# Engineering a nanobody against a CdiI immunity protein

The surface this nanobody covers is made of helices and adjoining loops, with charged side chains set among hydrophobic ones. It belongs to a CdiI immunity protein domain-containing protein from Gammaproteobacteria.

Target sequence: MTEMKLKYPESEVDFDVSPAYFIGGFDVYDREETLEVHLNTFDPNNEDEFKKIFEECFFNTRKIDALTVDHKVELVRVLKSALDKSDYDFNKILLDDHDECFYMPSEWNIVDPRCFFENIYSLINKRWK

Starting nanobody: QVQLVESGGGLVQAGGSLRLSCAASGRTFFGLPMGWFRQAPGKEREFVAVVRNFRGITDYAHSVKGRFTISRDNAKNTVYLQMNSLKPEDTAVYYCAVTAGYGGNYRALYWGQGTQVTVSS

Computed backbone of the complex, before any changes:
């Protein structure tokens, strides 16, 4: 019997994730008149404002509620691994991707992409400890 | 709306020490690195040191490594630069900054007013 890879909750799909997992809730594709209008009222560089929208768009979602302890451990590991690499390109993750239909809110100016993910790492460790 | 106030500059003999402080107030950016730059007369402003909020990771200009130590007190929202074994070439106006960047490519987003450090021979 081979060692089982971690799967998505109630799924046969491997849980192969990257730091991009943490920003899926900010994708405004096909939601420009609803989600984007809302998210554009927040400054992602401001501590209180970002904590509020990350709580809303990540922590308090059905997707995250379905995760087991093992999934949360894996997510922390994945983000830590990327942050430990001095040459990991966090800006690339934040770019619009027309081929995959991924778009960050148009008024967001993330001044330091690496810092943005360092902040996420701090929040997930505080929340999931 | 960020205000950065430096203190601790002055005149010191070569080989001496000084400790600079930078108090930050107003609305601050989430987790952004803070650091120090300096500008000698007739020269461009240059990076000196930075400390990241993330794990307290520090980075230094080659010219000051081993002599200067940056630290951060988040409870006081204050950044410190301990400068030891000072040399006349360390004479400059030292600026506190809120920064962005990584791996020796730091840029300042906001500056303090500067504090003069003069190292006599």
């Amino acid at each position: 019997m081979t060692e089982m890879k971690l799967k998505y909750p109630e799924s046969e799909v491997d849980f192969d994730v990257s730091p991009a997992y943490f920003i899926g809730g900010f994708d405004v594709y096909d939601r420009e008149e609803t989600l984007e209008v809302h998210l554009n009222t927040f400054d992602p560089n401001n501590e209180d404002e970002f904590k509020k929208i990350f709580e809303e768009c990540f922590f308090n979602t059905r997707k995250i509620d379905a995760l087991t302890v093992d999934h949360k451990v894996e997510l922390v590991r994945v983000l830590k691994s990327a942050l430990d690499k001095s040459d990991y390109d966090f800006n690339k993750i934040l770019l619009d991707d027309h081929d995959e239909c991924f778009y960050m809110p148009s008024e967001w100016n993330i001044v330091d992409p690496r810092c943005f993910f360092e902040n996420i790492y701090s929040l997930i460790n505080k929340r999931w400890k | 709306q960020v205000q950065l106030v430096e203190s601790g500059g002055g005149l010191v003999q070569a080989g001496g020490s000084l400790r600079l402080s930078c108090a930050a107030s107003g609305r601050t950016f989430f987790g952004l690195p803070m650091g120090w730059f300096r500008q000698a007369p007739g020269k461009e402003r240059e990076f000196v040191a930075v400390v990241r909020n993330f794990r307290g990771i520090t980075d230094y200009a080659h010219s000051v490594k081993g002599r200067f130590t940056i630290s951060r007190d988040n409870a006081k929202n204050t950044v410190y630069l301990q400068m030891n074994s000072l040399k006349p070439e360390d004479t400059a106006v030292y600026y506190c900054a809120v920064t962005a960047g990584y791996g020796g490519n730091y840029r300042a987003l906001y500056w303090g007013q500067g504090t003069q450090v003069t190292v006599s021979s």

Residues are numbered sequentially along each chain, without an antibody numbering scheme. Every structure and binding outcome here is a computer prediction, not a measurement. Each mutant is made from the running best and compared with it, beginning with the starting nanobody.

## 1. Y to M at position 102

Changing Y to M at position 102, in CDR3, is predicted to destabilize the complex severely. The binder's Y102 rests against target S86 and R114, whereas the mutant cannot be placed reliably. A flexible methionine may be a poor substitute for a flat ring against arginine. Y102 stays.

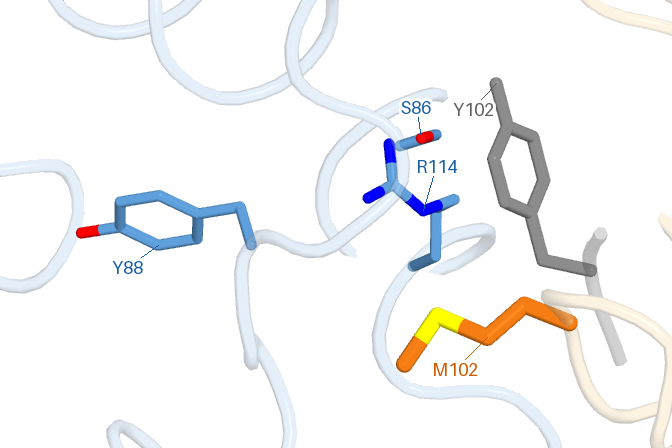
Y to M at position 102 near target S86, Y88 and R114, with the old side chain gray, the new one orange and target residues blue. These views use one predicted model apiece and draw its polar contacts as dashes; the discussion ignores those that don't recur across predictions.

## 2. F to L at position 29

With F to L at position 29, in CDR1, computed binding goes down. The binder's F29 only grazes target N45, and leucine makes no consistent contact. So marginal a contact explains little, and F29 is retained.

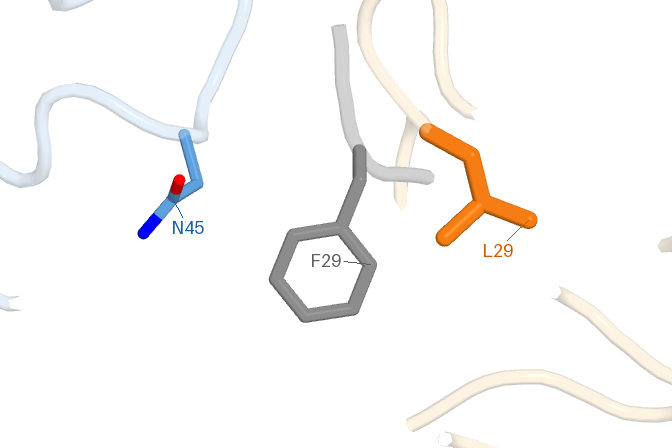
F to L at position 29, beside target N45.

## 3. R to N at position 52

The CDR2 mutation R to N at position 52 scores far below the running best. The binder's R52 forms salt bridges with target D112 and E118; with asparagine, the model finds no dependable binding arrangement. A short, neutral side chain probably cannot satisfy these acidic neighbours, so R52 remains.

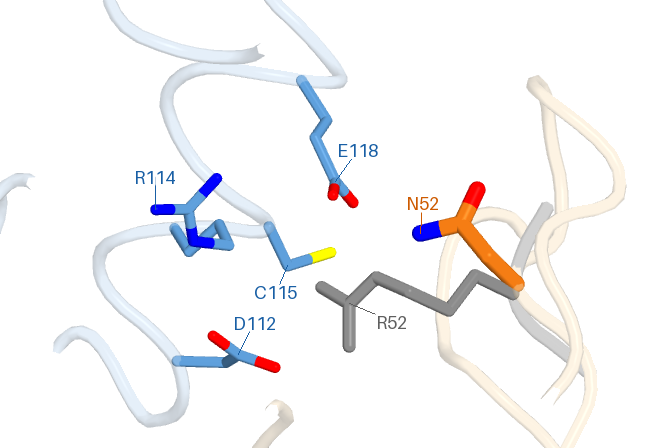
R to N at position 52, overlaid on the earlier design's pose, with target D112, R114, C115 and E118.

## 4. G to F at position 101

G to F at position 101, in CDR3, is predicted to stabilize the complex. Both residues make a backbone hydrogen bond to target D112, and the differences lie around them. Binder Y102 moves from target S86 and R114 to P113, binder R52 gains contact with R114, and binder A100 meets V111. Binder R107 loses its hydrogen bond to the V111 backbone.

Replacing flexible glycine may favor a loop shape that fits better overall. This mutant becomes the running best.

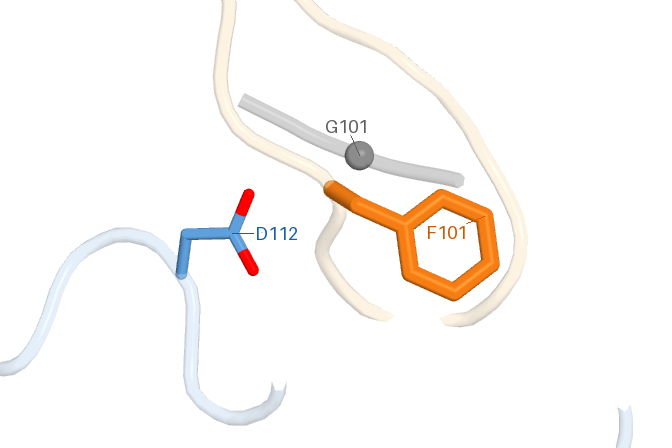
G to F at position 101, beside target D112.

## 5. R to E at position 55

Reversing a CDR2 charge, R to E at position 55, raises computed binding. The binder's arginine forms a salt bridge with target D84 but lies against the like-charged K80. Glutamate trades these relationships, pairing with K80 while sitting near D84.

Binder F54 also gains contact with K80. In CDR1, F30 exchanges packing against target N45 and N46 for a backbone hydrogen bond with N45 and contact with L123. Either charge meets some repulsion, but K80 appears to be the more useful partner. E55 is carried forward.

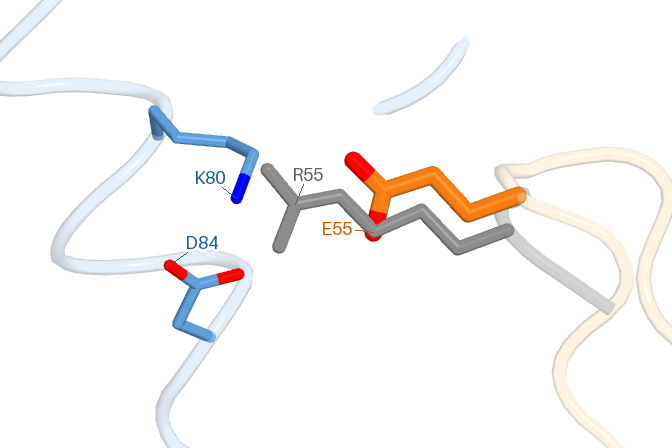
R to E at position 55, with target K80 and D84.

## 6. F to Y at position 101

F to Y at position 101 leaves predicted binding essentially unchanged. The binder's backbone hydrogen bond to target D112 persists, and the added hydroxyl finds no steady partner. Either ring seems acceptable, and the running best keeps F101.

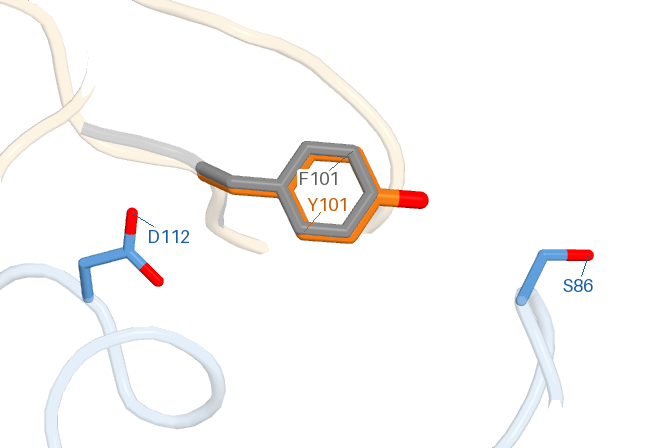
F to Y at position 101, with target S86 and D112.

## 7. A to K at position 100

A to K at position 100, in CDR3, makes the nanobody much less likely to bind, by the model. The binder's alanine sits against target V111, while the lysine mutant has no well-defined position on the target. A long, charged side chain may not fit this hydrophobic contact. Alanine is kept.

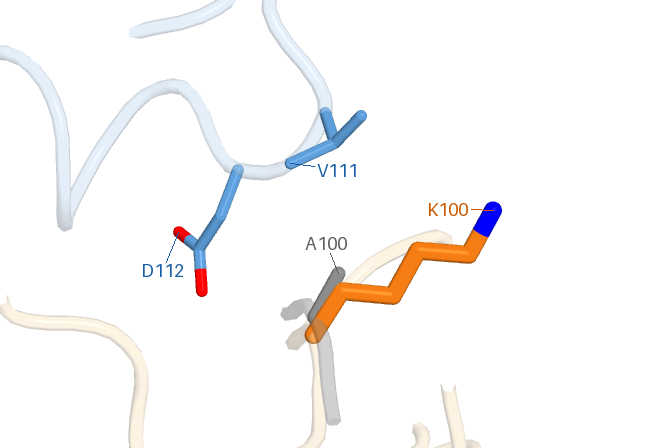
A to K at position 100, near target V111 and D112.

## 8. A to R at position 100

A to R at position 100 also ranks far worse. Binder A100's contact with target V111 again gives way to an uncertain complex. Although the acidic target residue D112 is nearby, neither positive side chain benefits, suggesting that space matters more here than charge pairing. A100 stays.

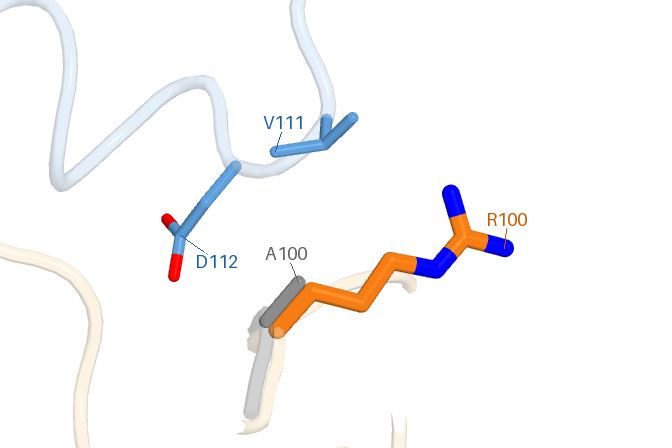
A to R at position 100, near target V111 and D112.

## 9. R to I at position 27, G to N at position 31, N to W at position 53

Together, R to I at position 27 and G to N at position 31 in CDR1, with N to W at position 53 in CDR2, score above the running best. Binder I27 gives up arginine's faint contact with target N46. N31 hydrogen bonds to target N119, where glycine only skims C115 and N119. W53 lies against target S122, where asparagine has no lasting contact.

Binder T28 also gains a backbone hydrogen bond with target E47, and F30 reaches K51. The broader interface plausibly explains the gain, though no single mutation can be credited. All three enter the running best.

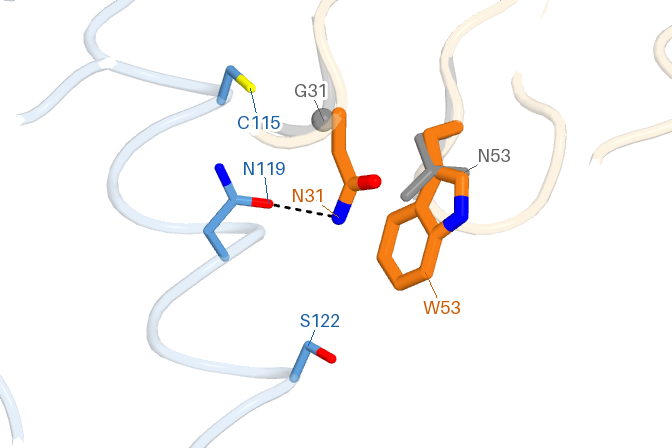
G to N at position 31 and N to W at position 53, with target C115, N119 and S122.

## 10. F to L at position 29

In this new background, F to L at position 29 ranks about level with the running best. Binder F29 brushes target N45 and E47, while leucine settles against N45. The earlier penalty is absent, so this mutation's effect seems to depend on its surroundings. F29 is retained.

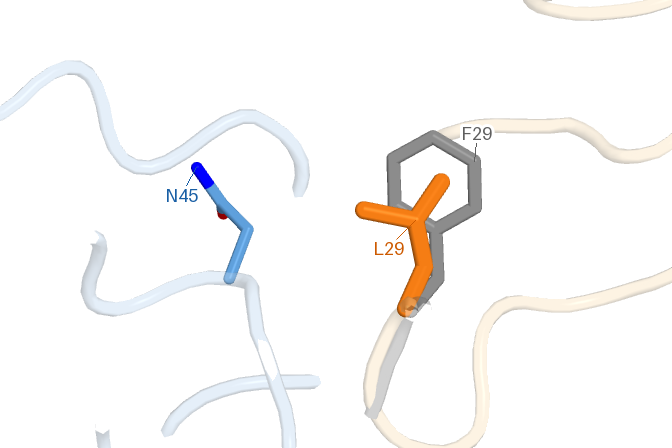
F to L at position 29, next to target N45.

## 11. F to G at position 101

Computed binding falls sharply with the reversion F to G at position 101. The binder's backbone hydrogen bond to target D112 fades to a glancing contact. Binder Y102 leaves target N91 and P113 for S86 and R114, and binder R107 regains its bond to the V111 backbone.

The return of these earlier contacts supports the idea that an aromatic residue at 101 shapes CDR3. F101 stays.

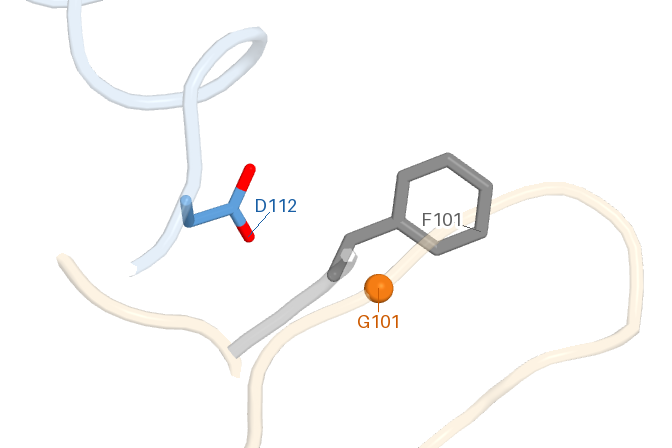
F to G at position 101, beside target D112.

## 12. N to D at position 31, L to S at position 32, Y to M at position 102

Combining N to D at position 31, L to S at position 32 and Y to M at position 102 is predicted to destabilize the complex greatly. In the running best, N31 bonds to target N119, L32 covers V111 and C115, and Y102 meets N91 and P113. The mutant cannot be positioned with confidence.

Methionine at 102 scores poorly alone in mutant 1, but the added charge at 31 and lost hydrophobic surface at 32 may also contribute. None is adopted.

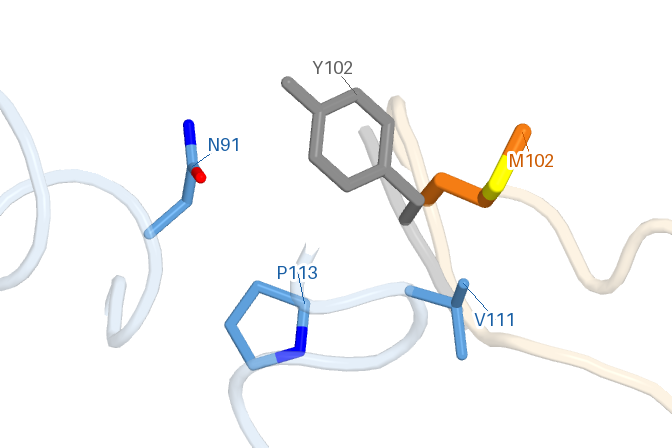
Y to M at position 102, overlaid on the earlier design's pose, with target N91, V111 and P113.

## 13. F to K at position 54, E to Q at position 55, Y to L at position 102

The mutant with F to K at position 54, E to Q at position 55 and Y to L at position 102 scores far below the running best. Binder F54 nestles among target K80, L83, E118 and Y121, E55 pairs with K80, and Y102 contacts N91 and P113.

With both rings and the negative charge gone, no reliable complex emerges. The individual costs cannot be separated, and the running best stands.

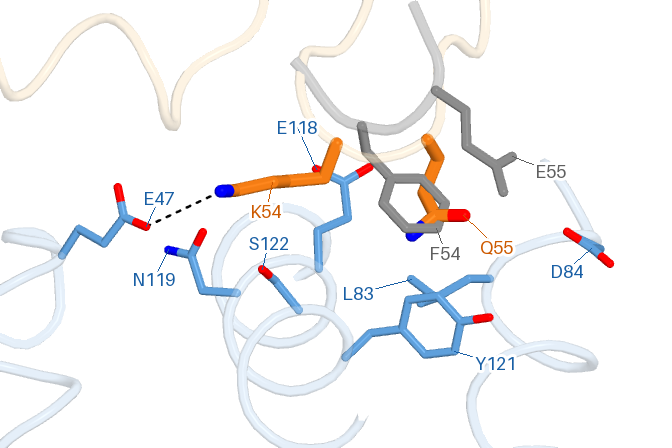
F to K at position 54 and E to Q at position 55, with target residues including L83, D84, E118 and Y121.

## 14. F to K at position 30, F to L at position 101, L to I at position 109

F to K at position 30, F to L at position 101 and L to I at position 109 together make binding far less likely, by the model. Binder F30 lies against target E47, F50, K51, N119 and L123, with backbone hydrogen bonds to N45 and N119. F101 bonds to target D112, and L109, in CDR3, touches V111.

The mutant's placement is uncertain. Lysine in the partly hydrophobic site of F30 is a plausible cause, but the other mutations could share responsibility. All three are discarded.

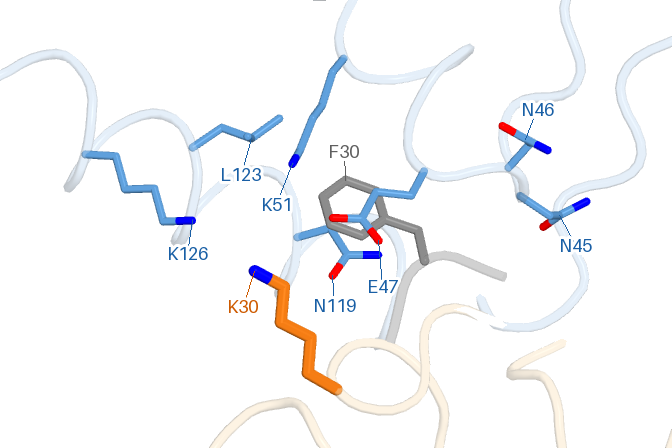
F to K at position 30, overlaid on the earlier design's pose, with target residues including N45, E47, K51, N119 and L123.

## 15. L to G at position 32

With L to G at position 32, in CDR1, computed binding drops steeply. The binder's leucine covers target V111 and C115, while glycine scarcely reaches C115. Binder F30 also loses target K51, and binder L109 loses V111. Leucine probably both fills this hydrophobic patch and supports neighbouring contacts, and it is kept.

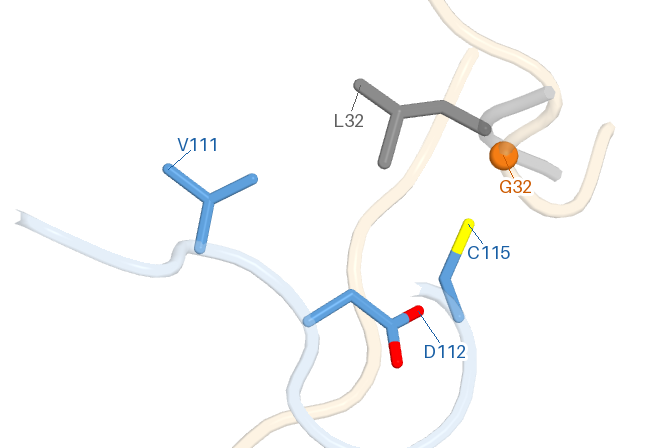
L to G at position 32, with target V111, D112 and C115.

## The resulting design

Mutant 9 is the best overall, ranking far better than the start, with a confidently predicted interface. It carries I27, N31, W53, E55 and F101.

Final nanobody: QVQLVESGGGLVQAGGSLRLSCAASGITFFNLPMGWFRQAPGKEREFVAVVRWFEGITDYAHSVKGRFTISRDNAKNTVYLQMNSLKPEDTAVYYCAVTAFYGGNYRALYWGQGTQVTVSS

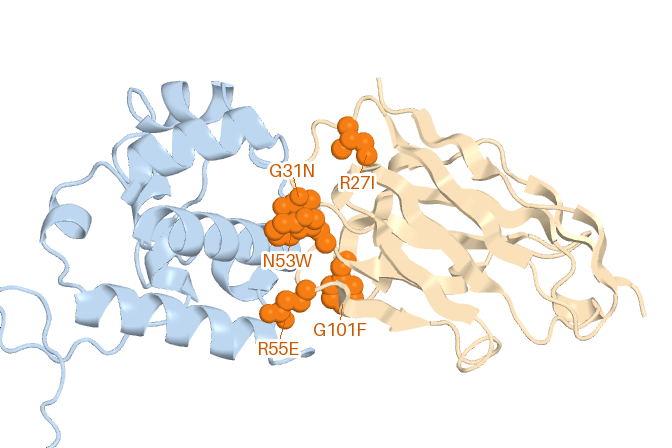
The final complex, with the target pale blue, the binder pale orange and side chains that differ from the start as orange spheres.

## What this target wants from a binder

The predictions favor hydrophobic cover for target V111 and C115, supplied by binder L32 with a small A100 and L109 against V111. They favor arginine at binder position 52 for target D112 and E118, and glutamate over arginine at 55 for target K80.

In CDR3, the model prefers phenylalanine or tyrosine at 101, apparently for loop shape, and tyrosine at 102. Binder F30 and F54 make broad aromatic contacts, though neither is tested alone. N31 and W53 extend the interface to target N119 and S122, with support only as a set that includes I27.

The predictions argue against glycine at 32 or 101, asparagine at 52, long positive side chains at 100, and methionine at 102.